# An antibody Fv against a Moorella DUF2007 protein

The surface covered by this antibody Fv centred on a helix of a DUF2007 domain-containing protein from Moorella. Exposed hydrophobic side chains lay among charged and polar ones, bordered by strands, a loop and the end of another helix. All structures and outcomes described here were computed, and none was measured.

Target sequence: MPDQWVTVAVRDWIEAQLIKGLLESSGFLVRLQAEPLGKVYGLTVSPMGMVLIQVPESLAEQARTLLAAEKGEETSGAG

Starting Fv: VH: QVQLVQSGAEVKKPGASVKVSCKASGYTFTKYVMNWMRQAPGQGLEWMGWILPKRGYTTYADKFQGRVTFTLDTSISTAYMELSRLRSDDTAVYYCARAPTGYGRSFELDIWGQGTLVTVSS VL: DVVMTQSPLSLPVTLGQPASISCRSSQSILNIYGQTNLHWYLQKPGQSPQLLIYEVSNRFSGVPDRFSGSGSGTDFTLKISRVEAEDVGVYYCMQFKDGRITFGQGTKLEIK

Predicted structure:
């Protein structure tokens, strides 16, 4: 019955919290998990690394679709 | 110099919409999240939501869900807040303020716009 | 949702005396990195809010050292060691966690 958690995005720790807020406002269950590689690179210039944004597998397609939707200029000129 | 400059005061009738602009200068627009707050006369600050310029993602506070829309035009480093179906209790000063993203950051609102008074009266 | 509760809501102070403002969260605001994103702002009369303290205890650039922040868990405090006339205004605490922001109700500091 319980779905497995699957990663639908990987973001820095501020953006991951923003994405969690976005997904939860749309009714998703969300888990944030620190990416293992970020911990390995912490000695040089790598602070706390990337965060895995996870949802139940049964909701992953819907979550990915919501995150792929663009509400503003994402790719044009970058700014 | 880093600054956020908002559009001028507005007077609206109940049922109308208002769109407030917030033009950013002096920093990389896509590295900061734009937040919107409001403050009714004599009242405290109320968070309305944020927009992430990089992708246009938004989150709205529950109170405003369905009535507020945030948009942006990255080519002129400008964010917009539109509030529809205005009521007299929407009379307030509306603020934009930026928050940083990235590792080690804490989402503090370090730069605020000057505020835009929106008055809703019959 | 996280509720932020400030006390007192009105704070008359004699010039040169200390002031203390409390802020409580309805639940822990500690994130998965052990970070507490609790910030303090001052809104002087007729002005936009300005950042004073970020992440519980860090003074923002240009903020005098008579301002200090402390706290943990759900209880946080802003202290002014010696109130000056320029400190008049409304003080707000703010939390950020899980993509959402909540402000306290504000504390109006006045010189009596």
């Amino acid at each position: 019955m319980p779905d497995q958690w699957v990663t639908v995005a990987v973001r820095d720790w501020i953006e991951a919290q923003l994405i969690k807020g976005l997904l939860e406002s749309s009714g998703f269950l969300v888990r944030l998990q620190a990416e293992p590689l970020g911990k390995v690179y912490g000695l040089t210039v790598s602070p706390m690394g990337m965060v895995l944004i996870q949802v139940p597998e049964s909701l992953a397609e819907q979550a990915r679709t919501l995150l792929a939707a663009e509400k503003g200029e994402e790719t044009s000129g970058a700014g | 110099q880093v600054q956020l400059v908002q559009s001028g005061a507005e007077v609206k009738k109940p049922g109308a919409s208002v769109k407030v602009s917030c033009k950013a200068s002096g920093y990389t627009f896509t590295k900061y999240v734009m937040n919107w707050m409001r403050q009714a006369p004599g009242q405290g600050l109320e968070w309305m939501g944020w927009i992430l310029p990089k992708r246009g993602y938004t989150t709205y506070a529950d109170k405003f869900q369905g009535r507020v829309t945030f948009t942006l035009d990255t080519s002129i480093s400008t964010a917009y807040m539109e509030l529809s179906r205005l009521r007299s209790d929407d009379t307030a000063v509306y603020y934009c303020a930026r928050a940083p993203t990235g590792y080690g950051r804490s989402f503090e609102l370090d730069i605020w716009g000057q505020g835009t008074l929106v008055t809703v009266s019959s | 949702d996280v509720v932020m509760t400030q006390s007192p809501l009105s704070l008359p102070v004699t010039l040169g005396q200390p002031a203390s403002i409390s802020c409580r969260s309805s639940q822990s605001i500690l994130n998965i990195y052990g970070q507490t994103n609790l910030h303090w702002y001052l809104q002087k009369p007729g002005q936009s809010p300005q950042l004073l303290i970020y992440e519980v205890s860090n003074r923002f650039s240009g903020v005098p050292d008579r301002f200090s922040g402390s706290g943990s868990g759900t209880d946080f405090t802003l202290k002014i060691s010696r109130v000056e006339a320029e400190d008049v205004g409304v003080y707000y605490c703010m939390q950020f966690k899980d993509g959402r922001i909540t402000f306290g109700q504000g504390t109006k500091l006045e010189i009596k």

Binder residues carry HC or LC for the heavy or light chain, and unlabelled residues belong to the target. Numbering is sequential along each chain. Each design was built on, and compared with, the best so far, called the reference.

At the start, HC Trp50, HC Phe107 and LC Phe96 gathered around Leu18 on the central helix. HC Tyr57 covered Ile19, Leu22 and Leu67, CDR-L1 lay against Trp13, and LC Asp98 paired with Lys20.

## Design 1: HC T58F

In simulations of the complex, the HC T58F variant was predicted to bind about as favorably as the reference. In CDR-H2, HC Thr58 had only grazed Leu22, whereas the phenylalanine rested against Lys71. HC Arg55 also gained packing with Arg11 and a salt bridge to Glu15. These added contacts brought no clear benefit, and the threonine was kept.

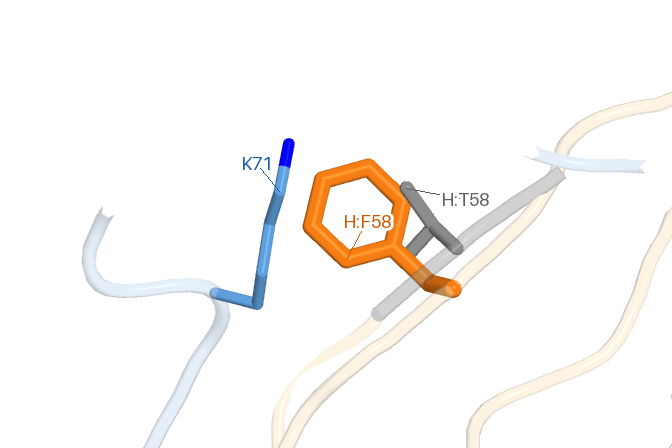
HC T58F beside target Lys71, with the old side chain gray, the new one orange and the target's residues blue. Dashes in these pictures mark polar contacts in a single prediction; the text counts only contacts that most of the models share.

## Design 2: HC Y103G

HC Y103G pushed predicted binding upward. The CDR-H3 tyrosine had leaned on Met48 and Gly49, while the glycine merely brushed Asp12, Trp13 and Pro47. HC Arg105 exchanged its backbone hydrogen bond to Trp13 for packing against Ile14, and LC Ile32 gained contact with Trp13 and Ala34. Removing the ring may have let the neighbouring loops settle closer. This became the reference.

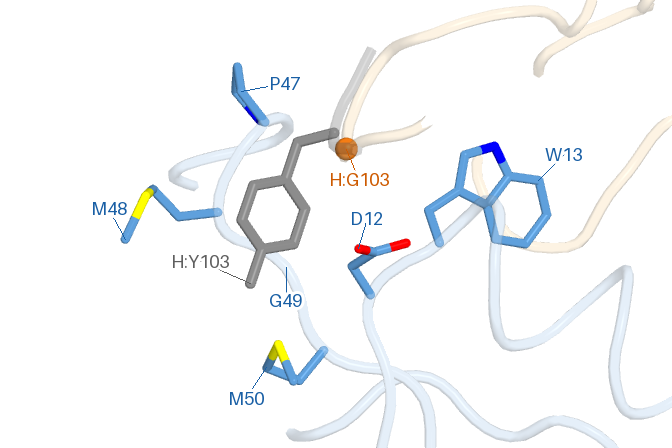
HC Y103G with target Asp12, Trp13 and Pro47 through Met50.

## Design 3: HC R55S

With HC R55S in place, the Fv was predicted to bind far worse. In CDR-H2, HC Arg55 had formed a salt bridge with Glu15, despite lying near the like charge of Arg11. Serine is short and neutral, so loss of that pairing is a plausible cause, but the variant could not be placed reliably. The arginine stayed.

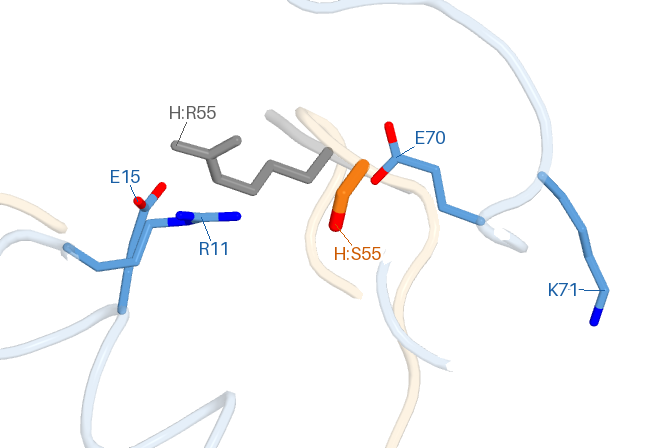
HC R55S with target Arg11, Glu15, Glu70 and Lys71.

## Design 4: HC W50I, HC Y57K, HC G102R and LC Y33L

The variant combining HC W50I, HC Y57K, HC G102R and LC Y33L was computed to bind far less favorably. It removed the aromatic rings of HC Trp50 over Leu18, HC Tyr57 over Ile19, Leu22 and Leu67, and LC Tyr33 over Trp13, Ala34 and Val51. It also put a bulky arginine where glycine had skimmed Asp12 and Ile14. Lost hydrophobic cover could explain the result, but no dependable structure emerged. The reference stood.

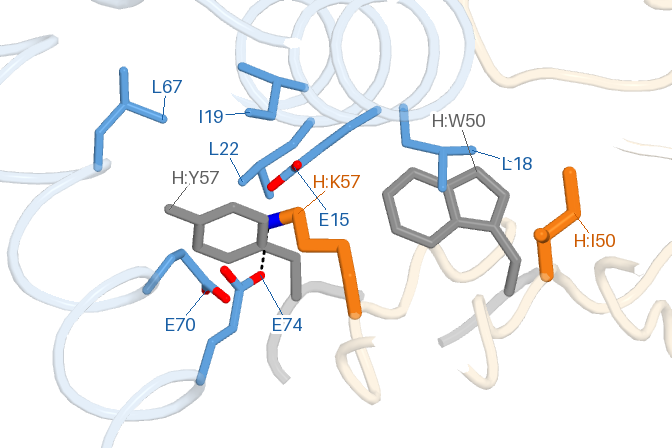
HC Y57K and HC W50I near target Glu15, Leu18, Ile19, Leu22 and Leu67.

## Design 5: HC G102A, HC F107Y, LC I32L and LC D98L

Together, HC G102A, HC F107Y, LC I32L and LC D98L drove computed binding sharply downward. Leucine could not reproduce the salt bridge from LC Asp98 to Lys20. The other substitutions added a methyl near Asp12, put a hydroxyl on the ring covering Ile14 and Leu18, and reshaped the side chain meeting Trp13 and Leu32 through Ala34. The pose was too uncertain to apportion blame, and none was kept.

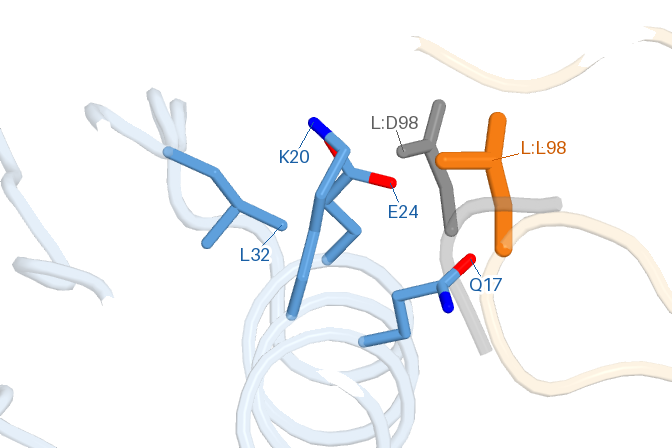
LC D98L with target Gln17, Lys20, Glu24 and Leu32.

## Design 6: HC F107K and LC N31S

With HC F107K and LC N31S, the expected binding was much weaker. HC Phe107 in CDR-H3 had covered Ile14 and Leu18, and LC Asn31 had rested on Trp13. Burying a lysine against hydrophobic side chains is probably costly, although the serine may have contributed and the new contacts could not be established. Both were dropped.

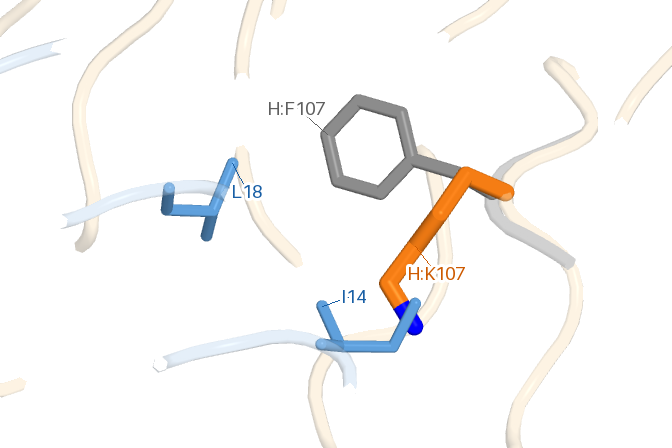
HC F107K, laid onto the earlier design's pose, beside target Ile14 and Leu18.

## Design 7: HC F107Y, LC N31E, LC F96M and LC D98E

The variant carrying HC F107Y, LC N31E, LC F96M and LC D98E was predicted to bind less favorably than the reference. HC Tyr107 and LC Glu31 retained their predecessors' partners, while LC Met96 kept Gln17 but traded Leu18 for Trp13. LC Glu98 preserved the Lys20 salt bridge and added a backbone hydrogen bond to Gln17, yet approached the negative Glu24.

Elsewhere, LC Ile32 and LC Tyr33 lost Trp13, and HC Arg105 lost Ile14. Repulsion and looser packing may both have mattered. The reference was unchanged.

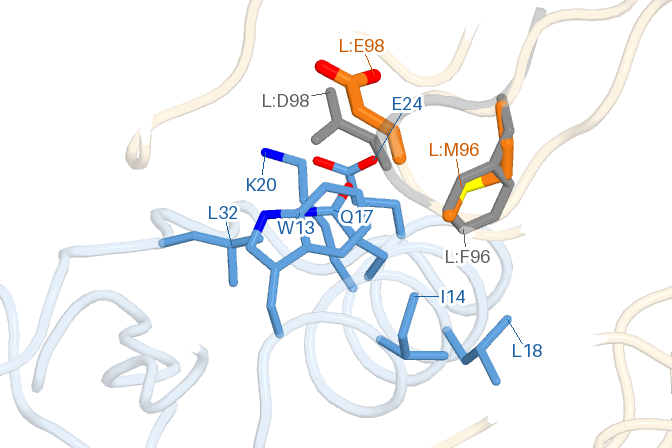
LC D98E and LC F96M near target Trp13, Gln17, Leu18, Lys20 and Glu24.

## Design 8: HC R55E and HC P100E

HC R55E with HC P100E lowered predicted binding. HC Glu55 paired with Arg11, leaned on Lys71 and made a backbone-to-backbone hydrogen bond with Gly72. However, Glu15 lost its salt bridges to HC Arg55 and HC Lys54, and LC Ile32 lost Gln33 and Ala34. HC Glu100, like the proline, hardly reached Ile14, but may have altered CDR-H3. The effects could not be separated, and neither substitution was retained.

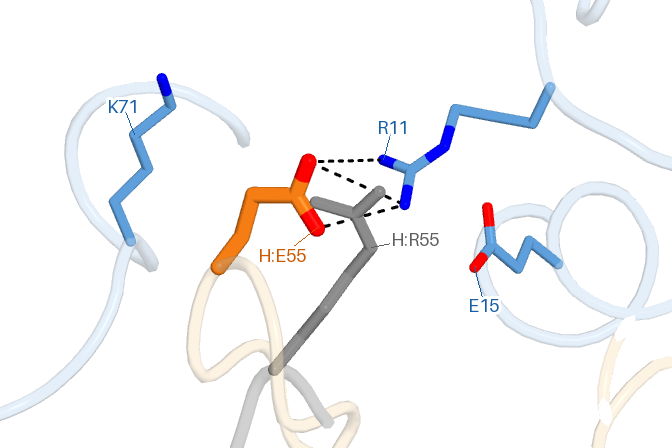
HC R55E with target Arg11, Glu15 and Lys71.

## Design 9: HC G104S and HC R105G

With HC G104S and HC R105G in CDR-H3, the Fv was predicted to bind better. HC Ser104 remained peripheral, near Trp13 and Met48. HC Gly105 gave up the arginine's contact with Ile14 and hydrogen-bonded through its backbone to Gln17, while HC Thr101 also left Ile14.

LC Tyr33 and LC Gln35 now lay against Met48, and the tyrosine's hydrogen bond moved from the backbone of Met50 to that of Met48. A less bulky CDR-H3 may have allowed this fit. The pair went forward in the new reference.

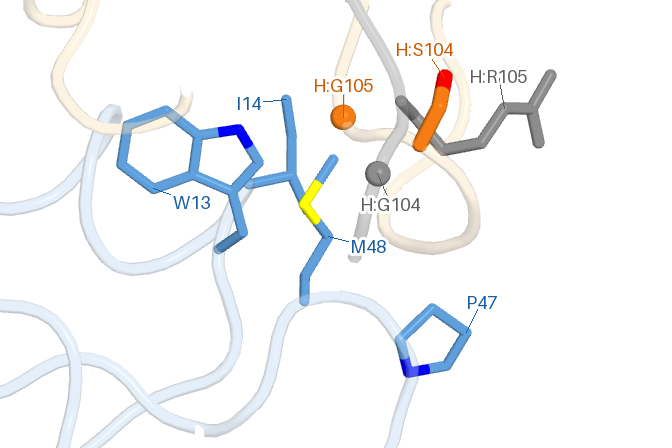
HC R105G and HC G104S with target Trp13, Ile14, Pro47 and Met48.

## Design 10: HC R55Y

In the modelled complex, the HC R55Y variant was predicted to bind less favorably. Tyrosine lay against Glu15 and Lys71, but offered Glu15 a neutral hydrogen bond in place of the salt bridge. HC Leu52 lost Glu15 and LC Ile32 lost Gln33. Alongside the serine and glutamate variants, this suggested a preference for a long, positive side chain, and the arginine remained.

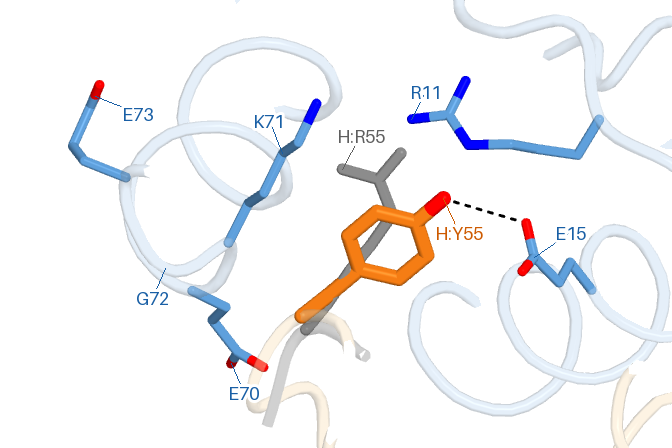
HC R55Y with target Arg11, Glu15 and Glu70 through Glu73.

## Design 11: HC P100T

HC P100T sent computed binding steeply downward. The proline had scarcely met Ile14 and the threonine made no consistent contact, so direct interactions explained little. HC Thr101 regained Ile14, but LC Tyr33 lost its packing and hydrogen bond with Met48, and LC Ile32 lost Gln33. The proline perhaps held CDR-H3 in a shape that supported CDR-L1. It was kept.

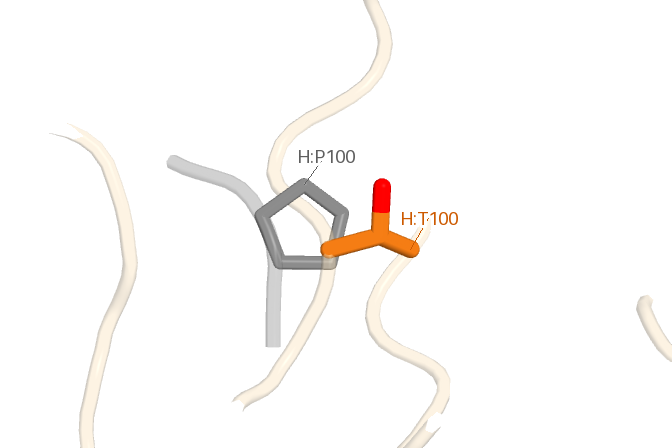
HC P100T, with the old binder laid onto the new pose and no target residue near enough to draw.

## Design 12: HC Y57N, HC G103K, LC Y33V and LC R100S

With HC Y57N, HC G103K, LC Y33V and LC R100S, predicted binding was far poorer. Smaller residues replaced the tyrosines covering the Leu22 and Trp13 patches. HC Gly103 had made no stable contact, and LC Arg100 had only skirted Gly21 and Ser25. The missing rings seemed the likeliest cause, but no trustworthy pose was available to support that. The set was discarded.

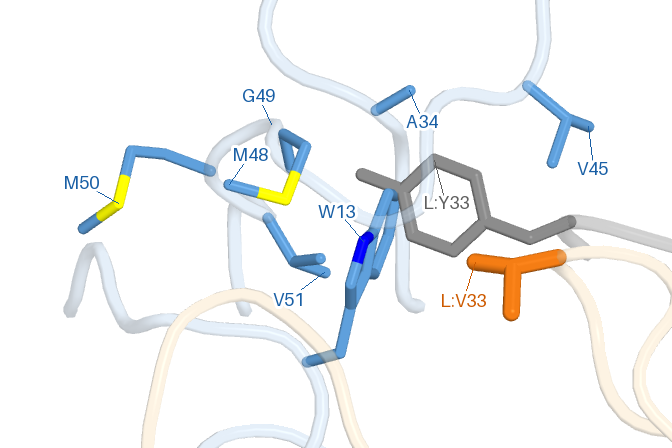
LC Y33V near target Trp13, Ala34, Met48 and Val51.

## Design 13: HC F107W and LC G99W

In simulations, the variant with HC F107W and LC G99W was predicted to bind far less favorably. LC Gly99 in CDR-L3 had come close enough to the helix for a backbone-to-backbone hydrogen bond with Gln17, and HC Phe107 already fitted against Ile14 and Leu18. Tryptophan could have crowded either site, though the binding geometry was unresolved. The reference stood.

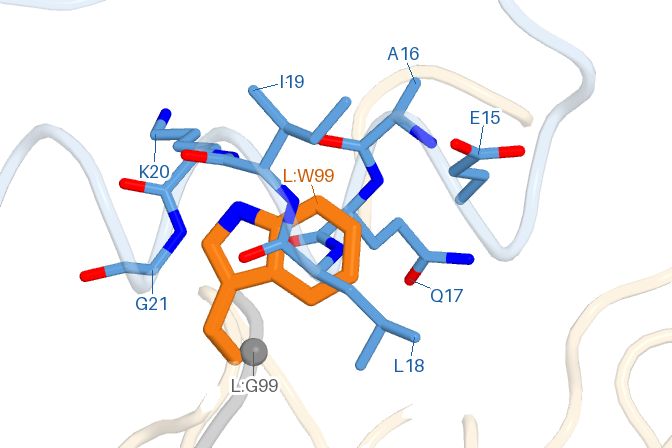
LC G99W, laid onto the earlier design's pose, beside target Glu15 through Gly21.

## Design 14: HC V33I, HC Y57W, HC G105Y and LC Y33N

HC V33I, HC Y57W, HC G105Y and LC Y33N together pushed modelled binding far down. HC Ile33 in CDR-H1 still met Leu18. HC Trp57 covered Ile19, Leu22 and Leu67 but lost Glu70 and the hydrogen bond to the Leu67 backbone. HC Tyr105 lacked the glycine's bond to Gln17, and LC Asn33 retained only Trp13.

HC Leu52 and HC Lys54 also let go of Glu15. New contacts, including LC Ile32 with Val51, apparently did not compensate, and nothing was carried forward.

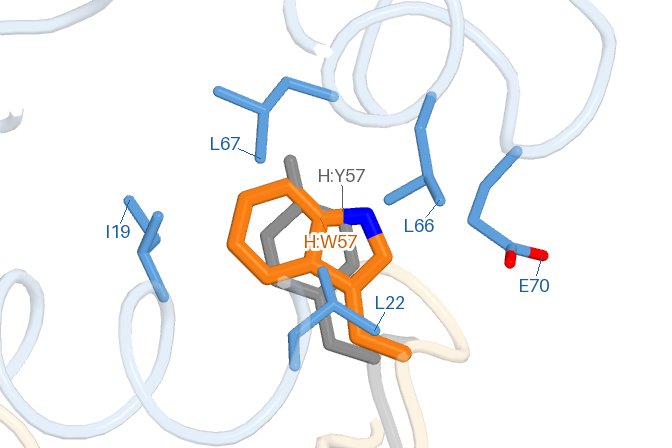
HC Y57W with target Ile19, Leu22, Leu66, Leu67 and Glu70.

## Design 15: HC K54T, HC T59N, LC Y33F and LC N37Q

With HC K54T, HC T59N, LC Y33F and LC N37Q in place, the Fv was predicted to bind better. Where HC Thr59 had grazed Gly21 and Leu22, asparagine hydrogen-bonded to the Gly21 backbone and to Ser25, which also gained a bond from LC Arg100. LC Phe33 preserved the tyrosine's packing without its bond to Met48.

HC Thr54 gave up the lysine's salt bridge to Glu15, and LC Gln37 stayed marginal, near Trp13 and Gln17. The new polar contacts may have outweighed the losses, but no substitution was tested alone. All were kept.

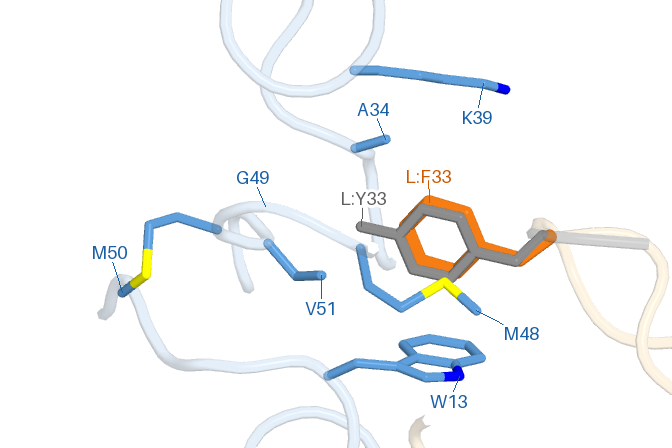
LC Y33F near target Trp13, Ala34, Met48 and Val51.

## What the predictions favor

Design 15 was the best of the series, combining HC K54T, T59N, Y103G, G104S and R105G with LC Y33F and N37Q. Its predicted binding ranked far above that of the start, with moderate confidence in the interface.

Final Fv: VH: QVQLVQSGAEVKKPGASVKVSCKASGYTFTKYVMNWMRQAPGQGLEWMGWILPTRGYTNYADKFQGRVTFTLDTSISTAYMELSRLRSDDTAVYYCARAPTGGSGSFELDIWGQGTLVTVSS VL: DVVMTQSPLSLPVTLGQPASISCRSSQSILNIFGQTQLHWYLQKPGQSPQLLIYEVSNRFSGVPDRFSGSGSGTDFTLKISRVEAEDVGVYYCMQFKDGRITFGQGTKLEIK

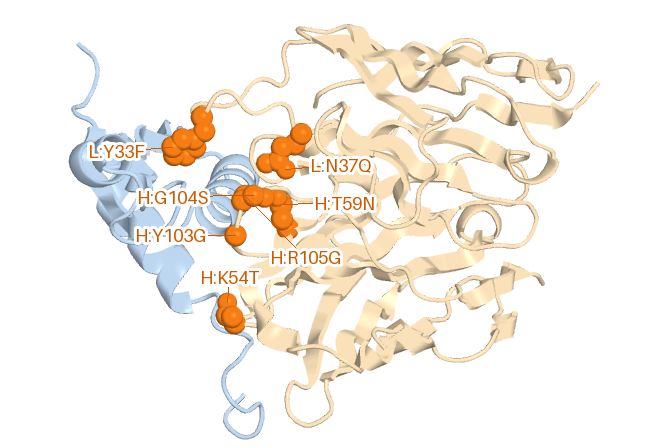
The final complex, with the target pale blue, the binder pale orange and side chains that differ from the start as orange spheres.

The predictions favor aromatic cover of the target's hydrophobic surface: HC Trp50, HC Phe107 and LC Phe96 around Leu18, HC Tyr57 across Ile19, Leu22 and Leu67, and phenylalanine or tyrosine at LC 33 beside Trp13. Around that core they favor HC Arg55 against Glu15, LC Asp98 against Lys20, and hydrogen-bonding side chains at HC 59 and LC 100 toward Ser25. CDR-H3 did best with HC Pro100 and small residues at HC 103 to 105.

The clearest changes to avoid are replacements of HC Arg55 or HC Pro100, since a single substitution at either position lowered predicted binding. The combined substitutions argue less directly against removing the aromatic rings, adding charge or bulk at HC 107, and putting a large side chain in place of LC Gly99.